# Reading an antibody interface with a PqqD family chaperone

The target is an HPr-rel-A system PqqD family peptide chaperone from Oxalobacteraceae: MKWRAIAGGSSMRNWGDEYVVYNPLSGDSHLLGLAGGQILLKLQQAPLDSKALMEQLATDWQFDSEQDAIAQIDALLTDLGALALIERA

The starting binder is an antibody Fv: VH: QVQLVQSGAEVKKPGSSVKVSCKASGGSFSKSAIHWVRQAPGQGLEYLGYINPGFESTNYNEKFKGRVTITADKSTSTAYMELSSLRSEDTAVYYCARGGSSDKGDGRDYWGQGTMVTVSS VL: DVVMTQSPLSLPVTLGQPASISCRSSQSLQFSEDINDLYWFQQRPGQSPRRLIYKASNRVSGVPDRFSGSGSGTDFTLKISRVEAEDVGVYYCMQSRKSPRTFGQGTKLEIK

Here is the predicted structure of the unmutated complex.
């Protein structure tokens, strides 16, 4: 199942391992961890499913179990959707 | 170059808790999981769980879920494993380990030197 | 839990001769057609373990080519084509297909 960023995108600013995200549609600000922020950035470029996200992150993330990685990404996608930062594509 | 350095040996009484540290250097601390594995004297390896600091997620072996807590401090690049309600059968060497990249065929892992925890009355 | 059964548990070998270690899992470790979540580790005397083989058949960088892994599903094999003195130690298989990760009992390789 693919996800995409909300229309118009969110404003994002990175400090170390954290991202501050402003959603212009809701007016809400969110603090995301490193994985959540990087996933959101990739979805702002193109709709992706969890396997495609894992493959793109694997260029510099170290996953030694694809099953665990996909489960962690799916959990973050669910959380980002609940924050109204992404939606089902 | 990745290195994992663990805290020193500990002697504990039954019913107490122990917290073992694992300081990582080299590589990105938040972009890989830190795994915990133990080995009782003369015995094989037993998996405890992992933390992935960048996902802020943990996974525990159900055998230890009520007694083991794995945490990480990103600012010091240090992972911790705490085991509570210690029993004599928890006497073991405790290892932390970090996997290498899987997407380019390197496959290397990195292990701490081990921390002996002895539980005796 | 997935039970990992190694055989033999003790493996005395003459230098220069081949060695073979079997690992069977109680459930399939196949994640996809080409991927099996099976790993081999070596623990030399007095040392921490190290990975030798990942995903059943892929040799870790720096591991000598005399080590090879094969198998799929529930049956896996680690082979050493010509045993050297530095190969003494205990060898473990591990699965990561199902939580929790589980290890085999270990196979102690010794020189006769």
């Amino acid at each position: 199942m693919k996800w995409r960023a909300i229309a118009g995108g969110s404003s994002m600013r990175n400090w170390g391992d954290e991202y501050v995200v402003y959603n212009p549609l809701s007016g809400d600000s969110h603090l995301l961890g490193l994985a959540g922020g990087q996933i959101l950035l990739k979805l702002q470029q193109a709709p992706l499913d969890s396997k495609a996200l894992m493959e793109q992150l694997a260029t510099d993330w170290q996953f030694d179990s694809e099953q665990d990685a996909i489960a962690q990404i799916d959990a973050l996608l669910t959380d980002l959707g609940a924050l109204a930062l992404i939606e089902r594509a | 170059q990745v290195q994992l350095v663990q805290s020193g040996a500990e002697v504990k009484k039954p019913g107490s808790s122990v917290k073992v540290s694992c300081k990582a250097s080299g590589g990105s601390f938040s972009k890989s999981a830190i795994h915990w594995v133990r080995q009782a004297p003369g015995q094989g390896l037993e998996y405890l769980g992992y933390i992935n600091p960048g996902f802020e997620s943990t996974n525990y072996n159900e055998k230890f879920k009520g007694r083991v807590t794995i945490t990480a401090d990103k600012s010091t690049s240090t992972a911790y494993m705490e085991l509570s309600s210690l029993r004599s059968e928890d006497t073991a060497v405790y290892y932390c380990a970090r996997g290498g990249s899987s997407d380019k065929g390197d496959g290397r892992d990195y292990w701490g030197q081990g921390t002996m925890v002895t539980v005796s009355s | 839990d997935v039970v990992m059964t190694q055989s033999p548990l003790s493996l005395p070998v003459t230098l220069g001769q081949p060695a073979s270690i079997s690992c069977r899992s109680s459930q399939s470790l196949q994640f996809s057609e080409d991927i099996n979540d099976l790993y081999w580790f070596q623990q030399r005397p007095g040392q921490s373990p190290r990975r030798l083989i990942y995903k059943a058949s892929n040799r870790v960088s720096g591991v000598p080519d005399r080590f090879s892994g094969s198998g799929s599903g529930t049956d896996f094999t680690l082979k050493i084509s010509r045993v050297e003195a530095e190969d003494v130690g205990v060898y473990y298989c591990m699965q990561s297909r199902k939580s929790p990760r589980t290890f085999g009992q270990g196979t102690k390789l010794e020189i006769k």

Binder residues carry H: for the heavy chain or L: for the light chain, and target residues have no prefix. Numbering is sequential along each chain, not by an antibody scheme.

The site combines a hydrophobic patch with an acidic stretch. In the starting design, H:F55 lies against A35, W61, F63, Q72, I73 and L76. Salt bridges join H:K31 to D60, L:K55 to E66, and L:R101 to D64 and D68.

All structures and outcomes here are computed predictions, not measurements. Each trial alters the reference, meaning the best design so far.

## Trial 1

Are H:S32R, H:D103E and L:D37T bad news for binding? Yes, predicted binding is far worse, so the starting design remains the reference.

In CDR-H1, H:S32 rests against Q62, whereas arginine only grazes D60 and Q62. H:103 in CDR-H3 loses its faint contact with A58 and T59, and L:37 in CDR-L1 has no steady partner either way. Arginine may be too large here, though no mutation is tested separately.

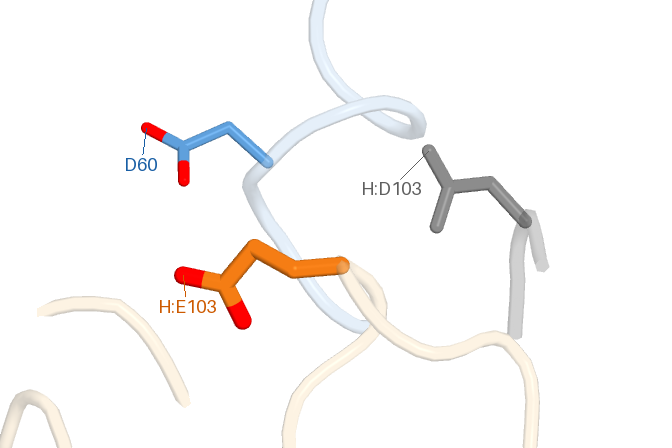
H:D103E near target D60, with the old binder laid onto the new pose, the old side chain gray, the new one orange and the target blue. Only one of the repeated predictions is pictured each time, with dashes for its possible hydrogen bonds; a bond that most other predictions lack is treated as absent in the text.

## Trial 2

What do H:H35R, H:G54V and H:S101K do to affinity? They sharply reduce predicted affinity and are discarded.

In the reference, H:H35 hydrogen-bonds to D64, H:G54 makes a backbone hydrogen bond with A35, and H:S101 brushes Q62. The mutant cannot be placed reliably on the target. All three replacements add bulk, so crowding is plausible, but there are no trustworthy new contacts to confirm it.

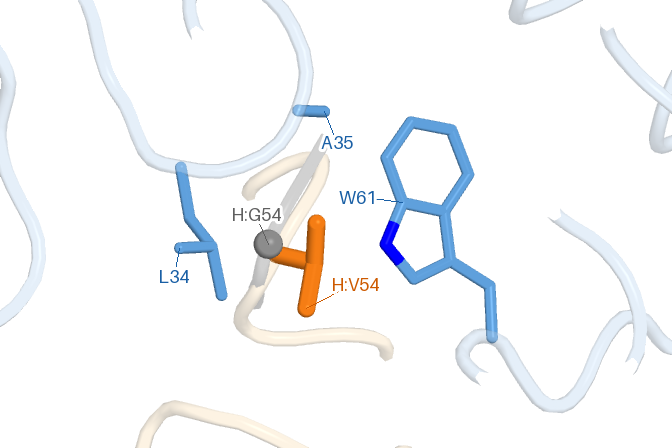
H:G54V beside target L34, A35 and W61.

## Trial 3

What would you predict for target engagement after H:K31Y, L:R97T and L:R101I? Engagement is predicted to be much weaker, and the reference stands.

H:Y31 keeps the lysine's packing and backbone bond but trades the D60 salt bridge for a hydrogen bond to Q38. In CDR-L3, L:T97 loses the hydrogen bonds to Q67, and L:I101 loses the bridges to D64 and D68. Removing positive charges from this acidic site probably costs more than new bonds from L:S96 to D64 and S65 return.

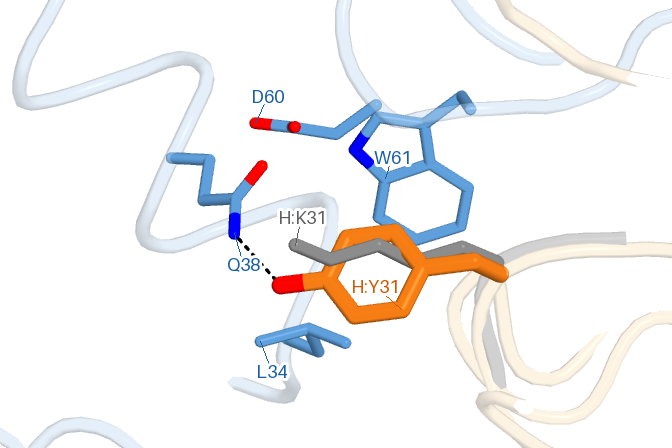
H:K31Y among target L34, Q38, D60 and W61.

## Trial 4

Is H:F55Y bad news for binding? Yes, the prediction is far worse, so phenylalanine stays.

This CDR-H2 ring occupies the hydrophobic patch around W61, F63, I73 and L76. Adding just a hydroxyl leaves the binder without a dependable modelled position. A likely reason is that the patch cannot comfortably bury a polar group or make room for it.

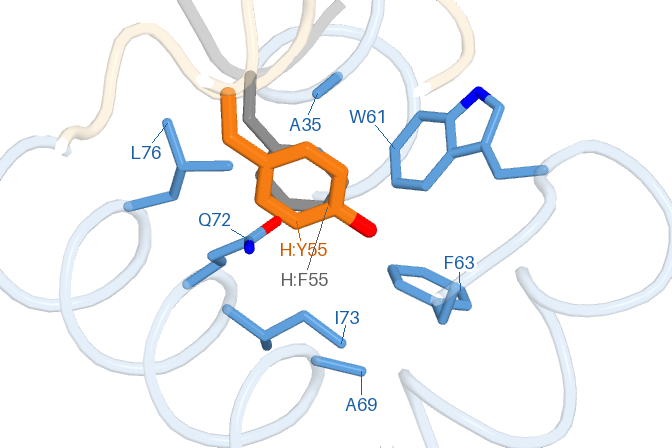
H:F55Y with target A35, W61, F63, I73 and L76.

## Trial 5

What do H:F55W, L:F31W and L:S96D do to affinity? They greatly reduce expected affinity, and none is kept.

Beforehand, H:F55 fills the hydrophobic patch, L:F31 lies against E66 and Q67, and L:S96 grazes S65. Afterwards, the complex is too uncertain to read. Tryptophan may fit the patch poorly, and aspartate may be repelled by the acidic surface, but the effects cannot be separated.

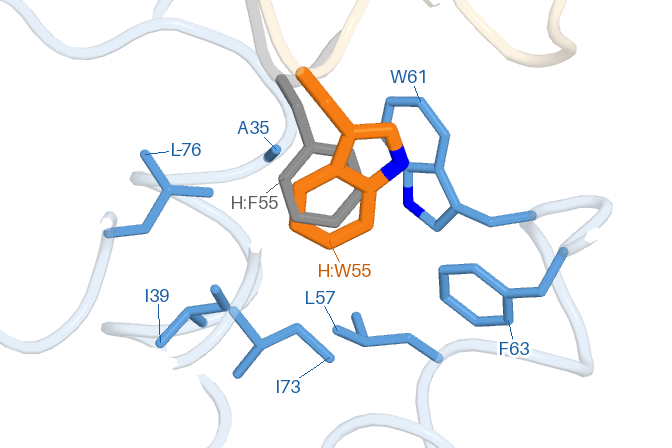
H:F55W with target A35, I39, L57, W61, F63, I73 and L76.

## Trial 6

How should H:S57Y affect target engagement? Predicted engagement is stronger, and this design becomes the reference.

The CDR-H2 serine offers a hydrogen bond to Q72. Tyrosine instead lies against both Q72 and A75, while nearby H:N52 also settles against Q72. The broad ring appears to cover this helix better than a small polar side chain can.

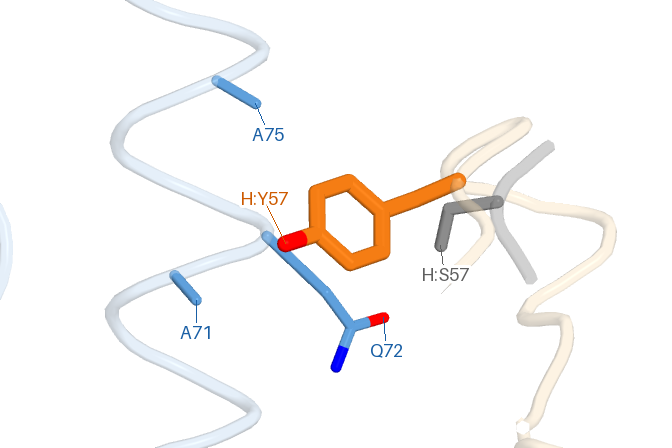
H:S57Y beside target A71, Q72 and A75.

## Trial 7

Are H:Y57F and H:G100N bad news for binding? Yes, modelled binding is worse, and the reference is unchanged.

H:F57 keeps contact with Q72 but loses A75, and H:N52 no longer rests on Q72. In CDR-H3, H:N100 gains packing against Q62 and a backbone hydrogen bond to D64. The tyrosine hydroxyl may help seat the ring on the helix, although this pair does not isolate it.

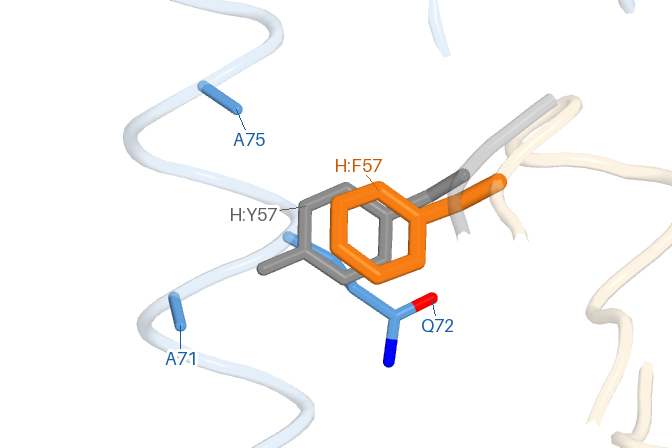
H:Y57F beside target A71, Q72 and A75.

## Trial 8

What do L:F31Y, L:S96A and L:R97Y do to affinity? They leave predicted affinity about the same and are not adopted.

L:Y31 keeps contact with E66 and adds Q67, while the backbone of L:A96 bonds to S65. L:Y97 replaces a hydrogen bond to Q67 with packing, and the H:G100 backbone gains a bond to Q62. These exchanges seem to balance, so extra contacts need not mean a better design.

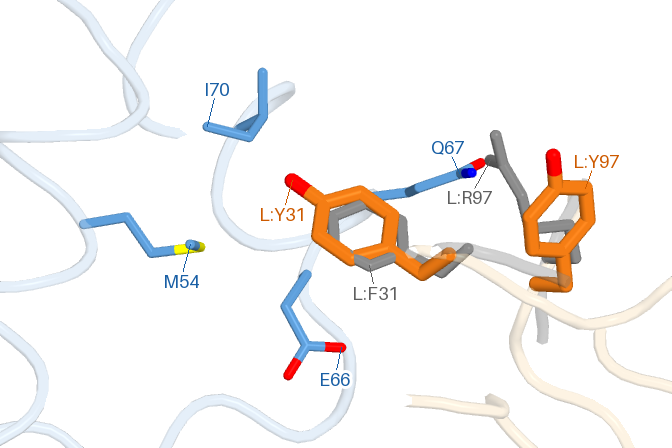
L:F31Y and L:R97Y with target M54, E66, Q67 and I70.

## Trial 9

What would you predict for engagement after H:Y50N and H:F55E? It is expected to be much weaker, so both are dropped.

These CDR-H2 mutations remove the rings that meet D68 and the hydrophobic patch, and no reliable arrangement of the complex emerges. Burying glutamate among nonpolar residues should be costly, which fits the other replacements of H:F55. Losing H:Y50 may also contribute.

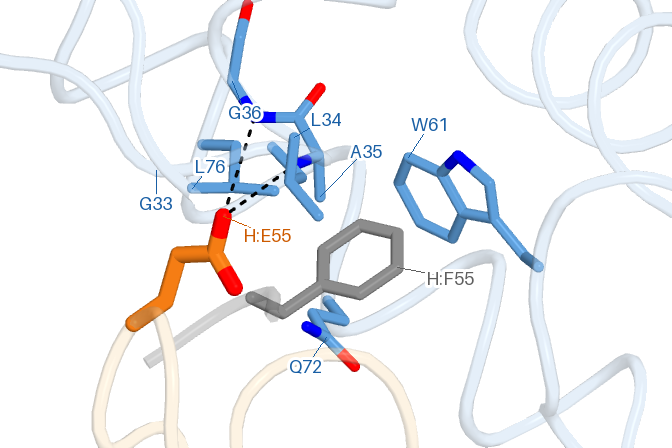
H:F55E with target L34, A35, W61, Q72 and L76.

## Trial 10

Are H:G99P, H:S102P and L:R97I bad news for binding? Yes, computed binding is worse, and the reference holds.

In CDR-H3, H:P99 presses against D64 as H:H35 loses its packing there, and H:P102 only skims F63. L:I97 touches Q67 without arginine's hydrogen bond, while L:R101 gains a salt bridge to D64. The prolines may constrain the loop awkwardly, but the contacts identify no single cause.

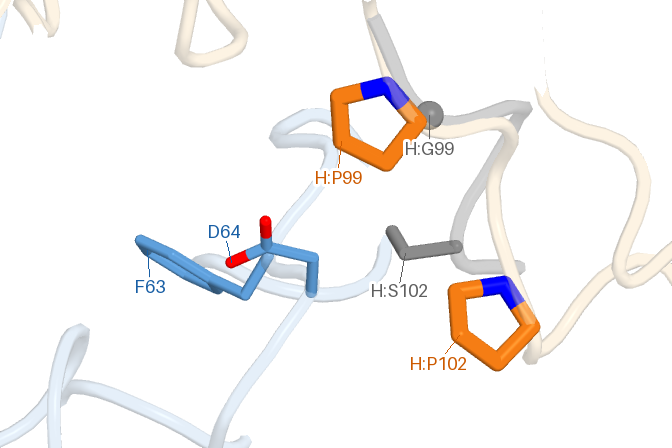
H:S102P and H:G99P near target F63 and D64, with the old binder laid onto the new pose.

## Trial 11

What does H:S101A do to affinity? It leaves modelled affinity essentially alone and is not carried forward.

Serine at this CDR-H3 position hardly reaches Q62, whereas alanine rests against it. Apparently neither the hydroxyl nor this small gain in packing matters much.

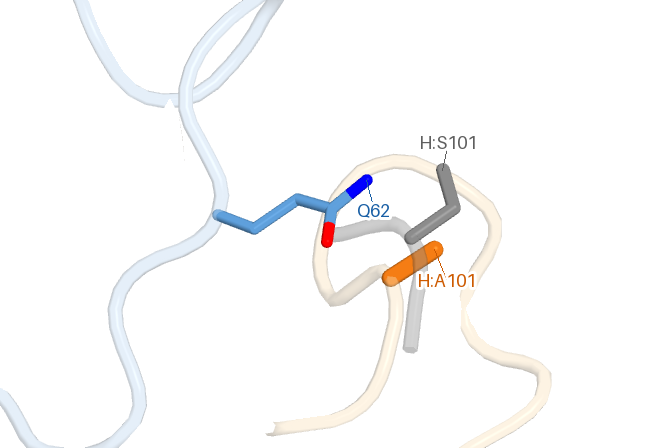
H:S101A beside target Q62.

## Trial 12

How should H:S102D affect engagement? Little change is predicted, so serine stays.

The serine has only glancing contacts with A58, Q62 and F63, and aspartate is similarly loose against F63 and D64. Neighbouring H:S101 gains packing on Q62. H:102 may be peripheral enough to tolerate a negative charge near this acidic loop.

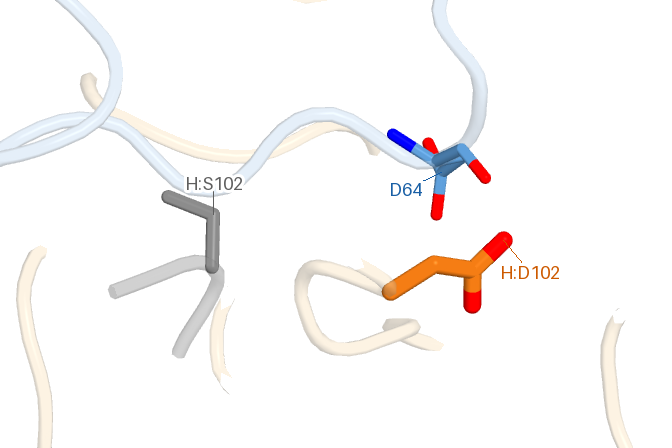
H:S102D near target D64, with the old binder laid onto the new pose.

## Trial 13

Are H:S30L, H:S32A and L:S96A bad news for binding? No, predicted binding improves, and all three enter the reference.

In CDR-H1, H:L30 exchanges a hydrogen bond to D17 for packing against D17 and L34. H:A32 meets Q62 more lightly than serine does, and L:96 still only brushes S65 and Q67. Leucine's hydrophobic contact with L34 is a plausible benefit, but the credit belongs to the set.

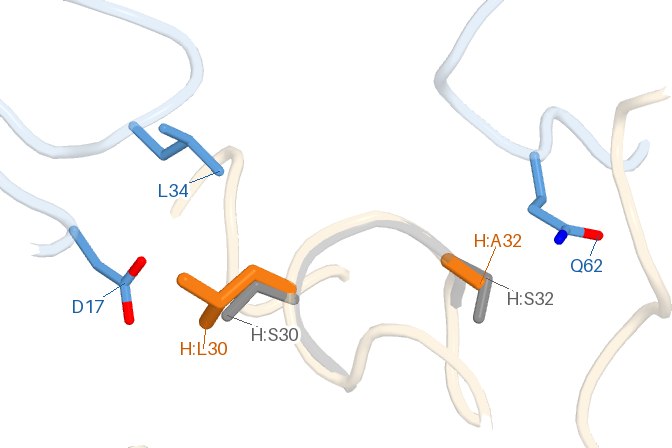
H:S30L and H:S32A with target D17, L34 and Q62.

## Trial 14

What do H:Y57L and L:F31Y do to affinity? They reduce computed affinity steeply and are rejected.

In this reference, H:Y57 spans A71, Q72 and A75. Leucine loses A71, and H:Y50 loses its packing on D68. L:Y31 keeps E66 and swaps I70 for Q67, while a close approach between the like charges of L:D37 and E66 disappears. Since L:F31Y is tolerated within the trial 8 set, suspicion falls more on losing the ring at H:57.

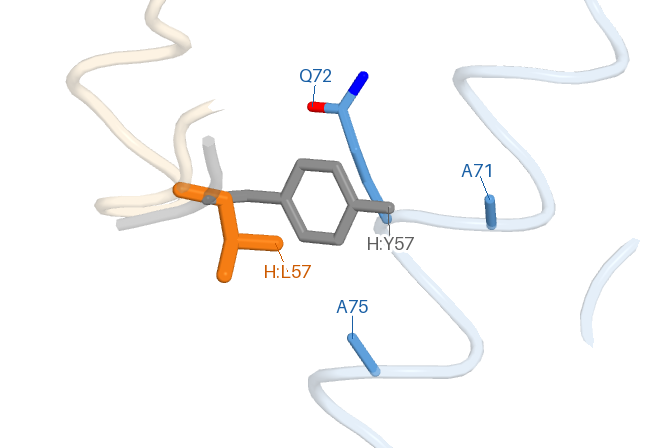
H:Y57L beside target A71, Q72 and A75.

## Trial 15

What would you predict for engagement after H:G100N and H:S101P? Modelled engagement is stronger, and the pair joins the reference.

Both new residues merely graze Q62. Further along CDR-H3, however, H:K104 now lies against D60 and W61 and hydrogen-bonds to the D60 backbone. Meanwhile H:K31 loses contact with L34, and H:G54 loses its backbone bond to A35.

Replacing flexible glycine and adding proline may shape the loop to present H:K104. H:G100N also appears in the poorer design of trial 7, so it cannot be assumed to help alone.

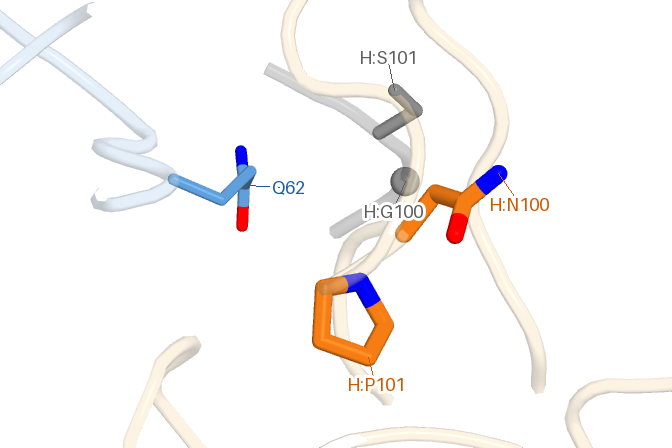
H:G100N and H:S101P beside target Q62.

## Trial 16

Is L:R97Y bad news for binding? No, the prediction is neither good nor bad, and arginine is retained.

As in trial 8, tyrosine lies against Q67 where arginine makes a hydrogen bond. Either interaction seems adequate, suggesting that this CDR-L3 position does not require a positive charge.

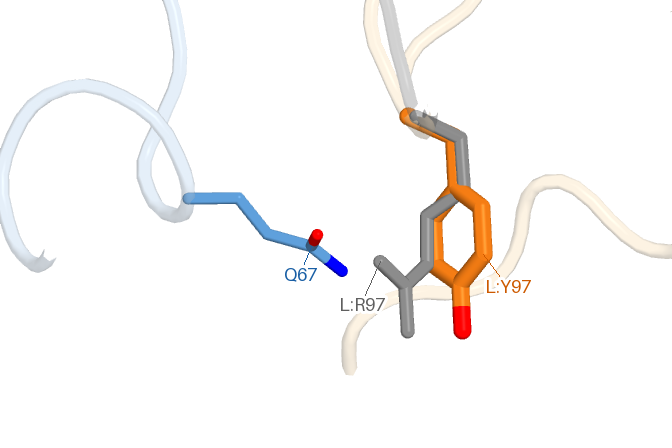
L:R97Y beside target Q67.

## Trial 17

What do H:A32V and H:G99P do to affinity? They reduce predicted affinity, so the reference stays.

H:A32 sits against Q62 in this reference, but the branched valine makes only slight contact. H:P99, like glycine, skims Q62 and D64. H:K104 loses its hold on D60 and W61, which may outweigh a new salt bridge from H:K74 to E18 and backbone bonds from H:G54 to A35 and H:N100 to Q62. Both designs containing H:G99P fare worse, though neither tests it alone.

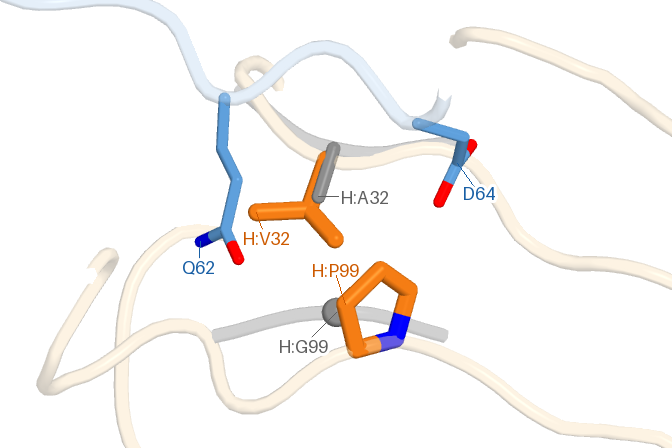
H:G99P and H:A32V with target Q62 and D64.

## The resulting design

The best design comes from trial 15 and is predicted to bind far better than the start. It carries H:S30L, H:S32A, H:S57Y, H:G100N, H:S101P and L:S96A.

Its sequence is: VH: QVQLVQSGAEVKKPGSSVKVSCKASGGSFLKAAIHWVRQAPGQGLEYLGYINPGFEYTNYNEKFKGRVTITADKSTSTAYMELSSLRSEDTAVYYCARGNPSDKGDGRDYWGQGTMVTVSS VL: DVVMTQSPLSLPVTLGQPASISCRSSQSLQFSEDINDLYWFQQRPGQSPRRLIYKASNRVSGVPDRFSGSGSGTDFTLKISRVEAEDVGVYYCMQARKSPRTFGQGTKLEIK

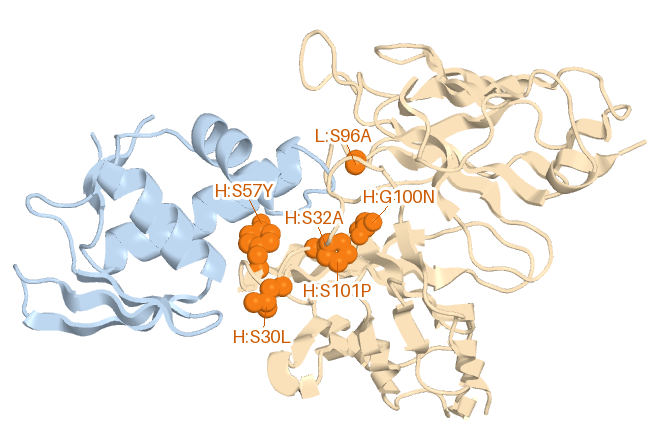
The whole final complex, with the target pale blue, the binder pale orange and side chains that differ from the start as orange spheres.

## What this target wants

The predictions favor phenylalanine at H:55 in the hydrophobic patch and tyrosine at H:57 across the helix at A71, Q72 and A75. Single mutations support both choices. H:Y50 and H:N52 add hydrogen bonds to Q72.

Along the acidic stretch, the favored designs keep positive side chains: H:K31 for D60, L:K55 for E66 and L:R101 for D68. H:H35 and L:Y39 supply hydrogen bonds to D64, while L:97 accepts arginine or tyrosine against Q67.

On the less direct evidence of combined mutations, the predictions also favor leucine at H:30, a small residue at H:32, and H:N100 with H:P101 in a loop that brings H:K104 to D60 and W61.

They argue against polar, charged or larger replacements at H:55 and, more tentatively, against replacing H:Y57, adding bulk at H:32, placing proline at H:99 or stripping away the salt bridges.